Nanobody substitutions against a DUF3349 domain-containing protein

The target is a DUF3349 domain-containing protein from Pseudomonadota.

Target sequence: MGKKLSPEQNDLYKRVDEVLHYLWDPIGVSGVPEARDEYHSYLPVVFSMLIRDCPKNEISEYLVNIEVDSMGLPKNKINADSIADLLIQWKAKIFE

Starting nanobody, numbered sequentially along the chain: EVQLVESGGGLVQAGGSLRLSCVASGIGASVDSMAWYRQPPGNERDWVATIYGDDTFYADSVKGRFTVSRDNAKNTLYLQMNSLEPEDTATYYCWDFRARIWGQGTLVTVSS

This is the structural model for those sequences.
């Protein structure tokens, strides 16, 4: 993350953070304030994908790979697809 | 635990209107973060509209024609569909982002 983002980029970054923590939340930490930064390492990557207009399936695959490879969870493709949809919806709304 | 039941589908002529409902029930049910998807015959499920808190989002193909809304007192999500076209023919599903479940779907058929 550079030291200067546009207002739209800052807004998108904030919305990605919220979606990953409250809705994606594969290990279920949304009710734990001390875990608010649990997904912050993935945030810049997801943000970059949205800025670059990556297709939905690429974003969804990234989320599934984290679930399986980083967290040792069963993949949840249906949920990852819905999360990717919402992220793209936010990008489109903020930059319209 | 949470269940979603869609209703309001039917047969309508092009140019017509329908209002779909999605009732959420069960412990912890809410309609704060919800979406409508549709599955045209023989095709994959496509996103239609989302309501997330006070924000609403629409697919380009439905903007200006469809309106998503909710009634929190009734735990009900709505989709008002106006100026319907044959391309809107599909089974419509609601999706709950928090409960991560689908409803059973309601069929909308738009004849020319």
């Amino acid at each position: 993350m550079g030291k200067k983002l546009s207002p739209e980029q800052n807004d998108l970054y904030k919305r990605v953070d919220e979606v990953l923590h409250y809705l994606w939340d594969p290990i279920g930490v949304s009710g734990v304030p001390e875990a608010r930064d649990e997904y912050h390492s993935y945030l810049p990557v997801v943000f970059s994908m949205l800025i670059r207009d990556c297709p939905k399936n690429e974003i969804s695959e990234y989320l599934v790979n984290i679930e399986v490879d980083s967290m040792g969870l069963p993949k949840n493709k249906i949920n990852a697809d819905s999360i990717a949809d919402l992220l793209i919806q936010w990008k489109a709304k903020i930059f319209e | 635990e949470v269940q979603l039941v869609e209703s309001g589908g039917g047969l309508v002529q092009a140019g017509g209107s329908l209002r779909l409902s999605c009732v959420a029930s069960g412990i912890g049910a809410s309609v704060d973060s919800m979406a409508w998807y549709r599955q045209p015959p023989g095709n994959e499920r496509d996103w239609v509209a989302t309501i997330y808190g006070d924000d609403t989002f629409y697919a380009d193909s439905v903007k200006g024609r469809f309106t998503v809304s909710r009634d929190n007192a009734k735990n009900t999500l709505y989709l008002q569909m106006n100026s319907l076209e044959p391309e809107d023919t599909a089974t419509y599903y609601c999706w709950d982002f928090r409960a991560r479940i689908w409803g059973q779907g309601t069929l909308v058929t738009v004849s020319s």

Every structure and binding outcome here comes from prediction, and none has been measured.

The first candidate carries T50Y in CDR2, and is predicted to hold the target far more loosely than the baseline, which is the starting nanobody. T50 makes a hydrogen bond to the target's Q89. With tyrosine there, the complex cannot be modelled reliably. Both side chains offer a hydroxyl, but tyrosine puts it at the end of a bulky ring that probably has no room.

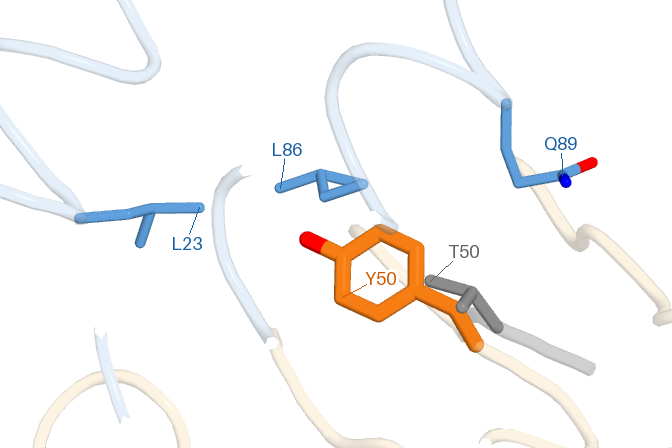
T50Y beside target L23, L86 and Q89, with the old side chain in gray, the new one in orange and the target's residues in blue. Here and below, any dashes link polar atoms that lie close in one sampled model; the text goes by what most predictions agree on, which may be fewer bonds.

For F97V, in CDR3, the prediction is a large setback. The F97 ring rests against the target's L23, S82 and L86, and the valine candidate has no dependable binding position. Valine is hydrophobic too, but likely too short to cover this patch.

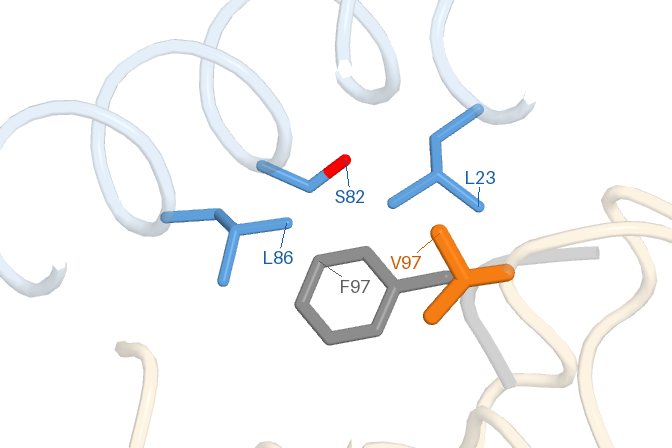
F97V with target L23, S82 and L86.

Taken alone, T56Y in CDR2 is expected to bind about as tightly as the baseline. Threonine and tyrosine both hydrogen bond to the target's K93 through the binder's backbone, which may be why the side chain matters little. The baseline keeps threonine.

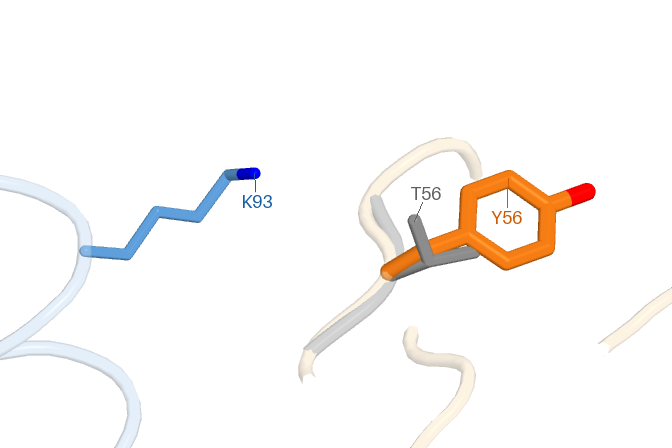
T56Y with target K93.

After W95L in CDR3, the modelled hold on the target is much looser than the baseline's. W95 lies against the target's I78 and S82 and hydrogen bonds to S82. With leucine, no reliable complex emerges. Leucine lacks both the broad ring and its NH donor, and either loss could be responsible.

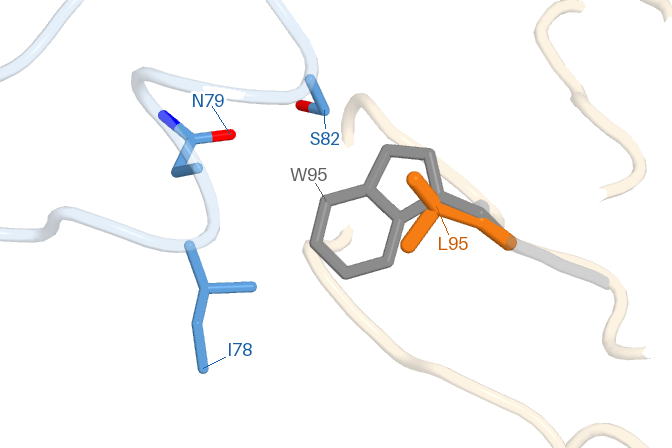
W95L, laid onto the earlier design's pose, with target I78, N79 and S82.

Y52F, in CDR2, comes out as a predicted setback. Either ring touches the target's L23 and W90, while elsewhere the binder's framework residue Y37 loses its packing against target D85. The hydroxyl is the only chemical difference, so it seems useful, though these contacts do not show why.

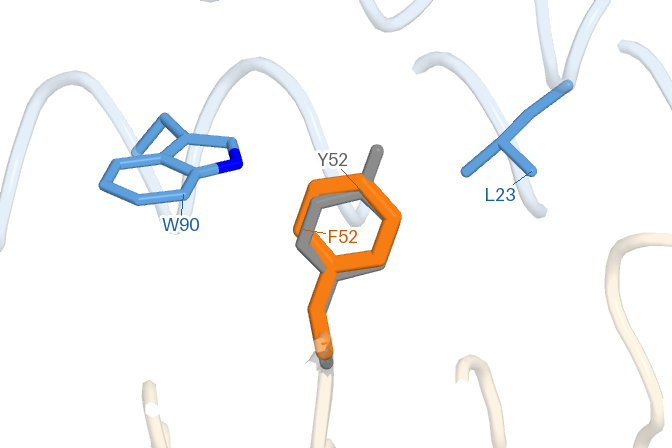
Y52F with target L23 and W90.

On its own, R98V in CDR3 should bind about as well as the baseline, by prediction, and is not kept. Arginine and valine each only graze the target's L23, suggesting a peripheral position. The binder's Y37 again loses its packing against target D85, so that loss alone is unlikely to explain the Y52F result.

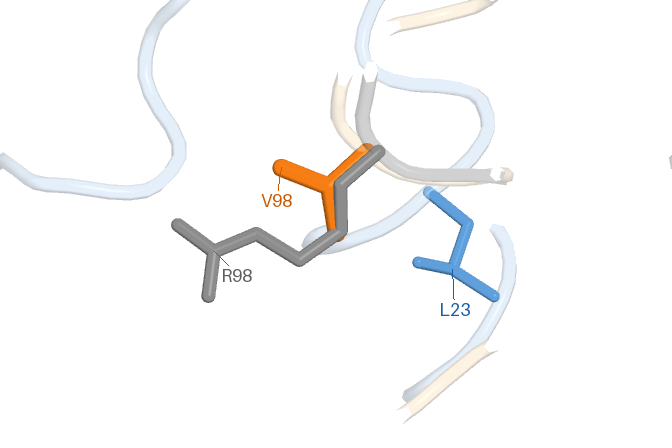
R98V with target L23.

With R100H in CDR3, the binder is computed to hold on more loosely than the baseline. R100 hydrogen bonds to the target's backbone at L23, W24 and D25 and leans against its N79. Histidine keeps the L23 bond and the N79 contact, while the binder's W95 trades target I78 for N79. A shorter, mostly neutral side chain probably serves this stretch of backbone less well.

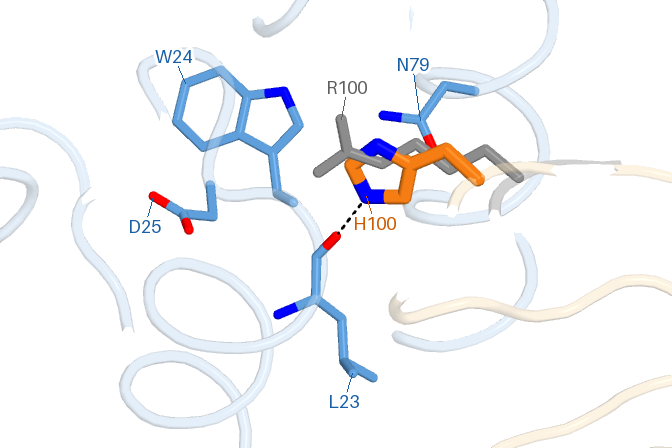
R100H with target L23, W24, D25 and N79.

The forecast for T56S is a neutral change. Serine preserves the backbone hydrogen bond to the target's K93, just as tyrosine does. Small and large side chains both appear acceptable, and threonine stays.

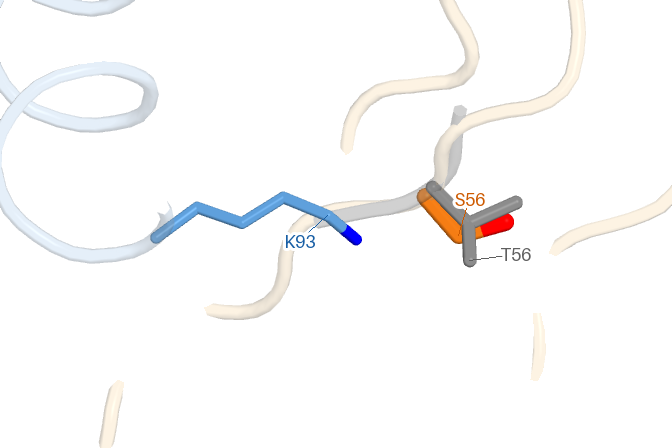
T56S with target K93.

By itself, F97S is predicted to bind far less tightly than the baseline. It removes the ring that covers the target's L23, S82 and L86, and leaves the binder's placement uncertain. A small polar side chain is presumably a poor partner for leucines.

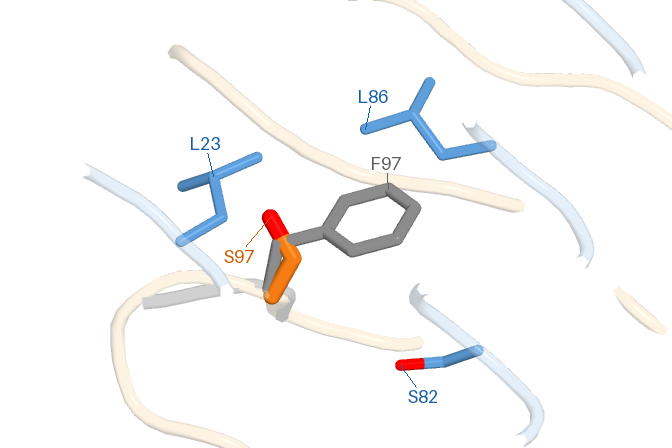
F97S, laid onto the earlier design's pose, with target L23, S82 and L86.

After R100S, the predicted grip is looser than the baseline's. Serine touches the target's N79 and hydrogen bonds to it, and the binder's W95 picks up N79 too. But the bonds to the target backbone at L23, W24 and D25 are gone, and the new contacts apparently do not compensate.

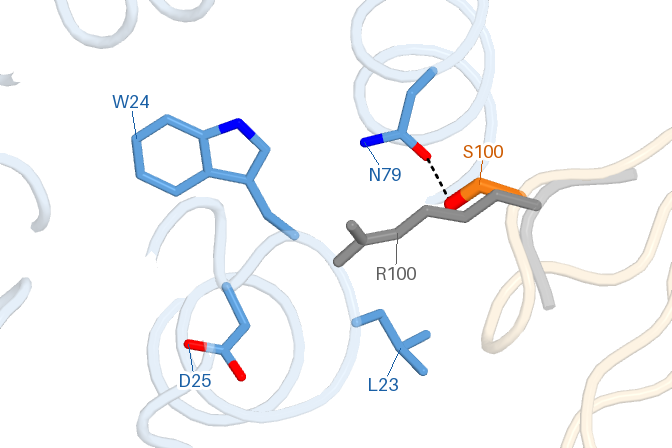
R100S with target L23, W24, D25 and N79.

For R100K, the prediction is an improvement. Lysine keeps the bonds to the target backbone at L23 and W24 and the contact with N79, giving up the bond to D25. Like arginine, it is long and positively charged, which suits backbone carbonyls. Its advantage over arginine is unexplained: the binder's W95 gains target N79, but also does so with histidine and serine. R100K joins the baseline.

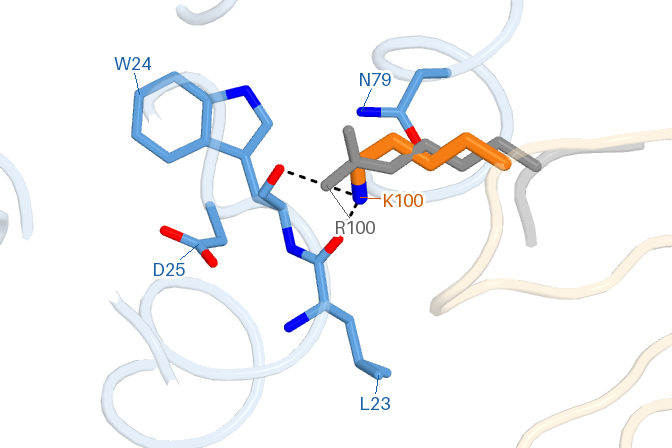
R100K with target L23, W24, D25 and N79.

Added to that baseline, D55F in CDR2 is expected to bind more tightly. D55 touches the target's W90 and forms a salt bridge with its K93. Phenylalanine gives up the salt bridge and sits against W90 and target R15. A nonpolar neighbor for the tryptophan may be worth more than a charge pair that competes with water. D55F is carried forward.

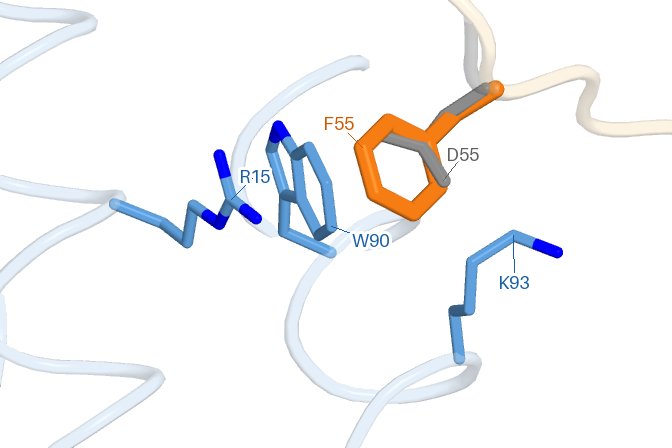
D55F with target R15, W90 and K93.

With F97W, the binder is modelled as holding on far more loosely than the baseline. Tryptophan retains the target's L23, S82 and L86 and adds I83. However, the binder's W95 loses target I78 and N79, and its F55 loses target R15. The larger ring seems to disturb the surrounding fit, so this site may punish extra bulk as well as too little.

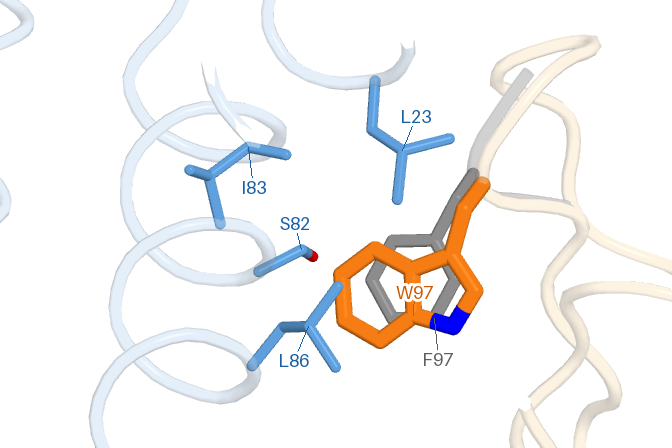
F97W with target L23, S82, I83 and L86.

F57Y, in CDR2, amounts to a large predicted setback. F57 nestles against the target's Q89, W90 and K93, whereas the tyrosine candidate yields no trustworthy complex. The added hydroxyl may be hard to accommodate there.

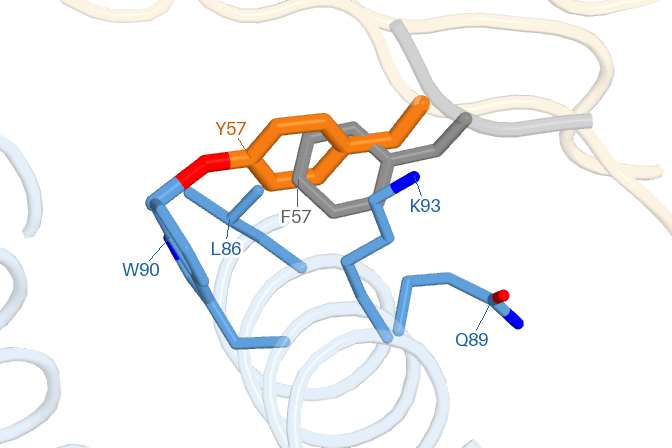
F57Y with target L86, Q89, W90 and K93.

As a single change, S33V in CDR1 is predicted to bind more tightly than the baseline. Serine and valine both just brush the target's L23, and the binder's F55 loses target R15, so the contacts do not explain the gain. Valine might make a better nonpolar neighbor for the leucine, or steady the loop. S33V enters the baseline.

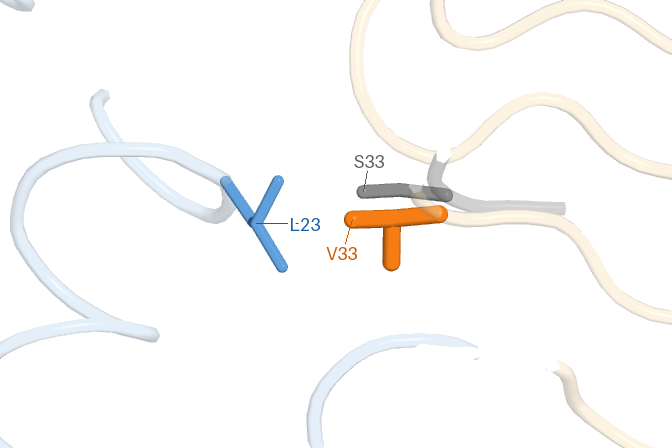
S33V with target L23.

After F55V, the computed hold is about as tight as the baseline's. Phenylalanine now rests only against the target's W90, while valine touches both W90 and K93. This suggests that nonpolar character matters more here than an aromatic ring. Phenylalanine stays.

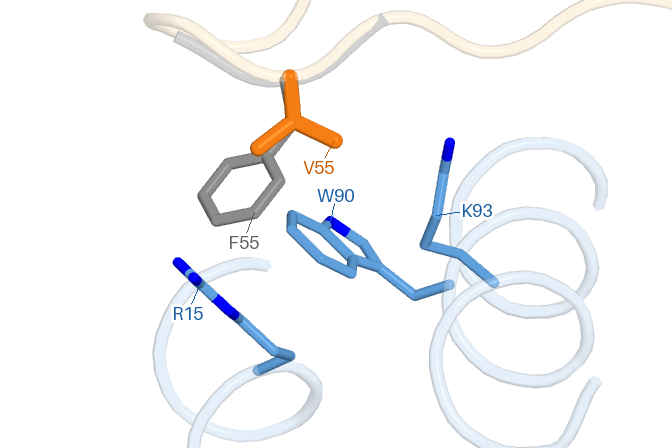
F55V with target R15, W90 and K93.

The predicted result of F57L is a large setback. Leucine keeps the target's Q89 and K93 but no longer reaches W90. The binder also loses the backbone bond from T56 to target K93, and a hydrogen bond that Y52 makes to target E18 in the current baseline. The flat ring may help seat the whole loop.

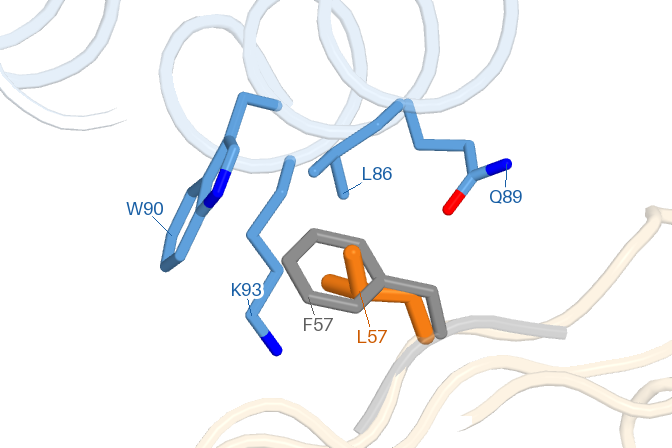
F57L with target L86, Q89, W90 and K93.

Tried on the baseline that now includes V33, F57Y is expected to bind far less tightly. This time the ring can be placed, and it meets the target's Q89, W90 and K93 as phenylalanine does. Yet the binder's Y52 loses its bond to target E18, and T56 its bond to target K93. Reaching W90 is apparently not enough, perhaps because the hydroxyl nudges the loop out of place.

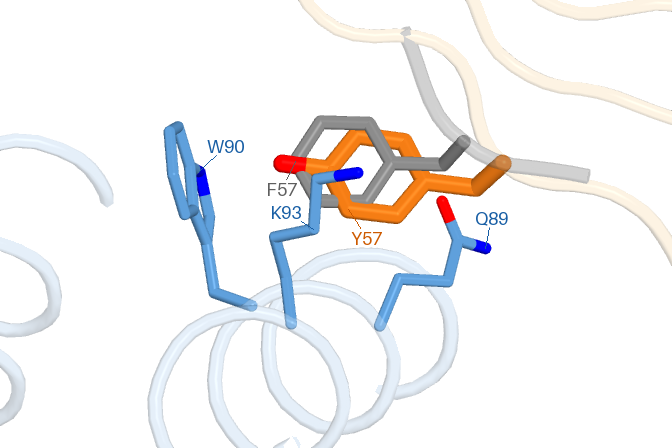
F57Y with target Q89, W90 and K93.

With F57I, the predicted hold is much looser than the baseline's. Isoleucine touches the target's Q89 and K93 but misses W90. The binder's T56 keeps its backbone bond, while Y52 again loses target E18. That loss is shared by every position 57 candidate that can be placed, suggesting that phenylalanine's exact shape supports its neighbors.

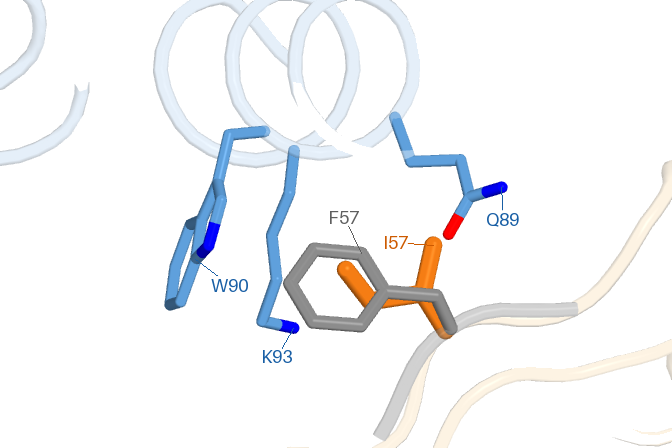
F57I with target Q89, W90 and K93.

The best design overall combines S33V, D55F and R100K. It is predicted to bind far better than the starting nanobody, and its interface is modelled with confidence.

Final sequence: EVQLVESGGGLVQAGGSLRLSCVASGIGASVDVMAWYRQPPGNERDWVATIYGDFTFYADSVKGRFTVSRDNAKNTLYLQMNSLEPEDTATYYCWDFRAKIWGQGTLVTVSS

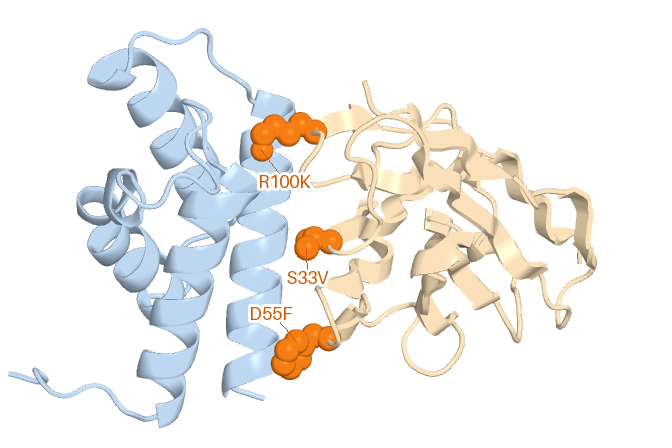
The whole final complex, with the target in pale blue, the binder in pale orange and the side chains that differ from the start as orange spheres.

The predictions favor a binder that lays closely fitted aromatic rings across the target's helices. Binder F97 covers target L23, S82 and L86, and binder F57 covers target Q89, W90 and K93, with both smaller and larger replacements faring much worse. Binder W95 spans target I78, N79 and S82 and hydrogen bonds to S82. Position 52 prefers tyrosine, which in the final model touches target L23, L86 and W90 and hydrogen bonds to E18.

Around those rings, the predictions favor a compact threonine at binder position 50 for target Q89, and a long, positive side chain at 100, preferably lysine, for the target backbone at L23 and W24. They prefer a nonpolar residue at 55 beside target W90, and valine over serine at 33. Positions 56 and 98 tolerate the substitutions tried. The binder's framework residues Y37, W47 and W102 meet target D85, Q89 and I78 respectively, but remain untested. The changes the predictions argue against are tyrosine at 50, a short side chain at 100, removing the hydroxyl at 52, and resizing the rings at 57, 95 or 97.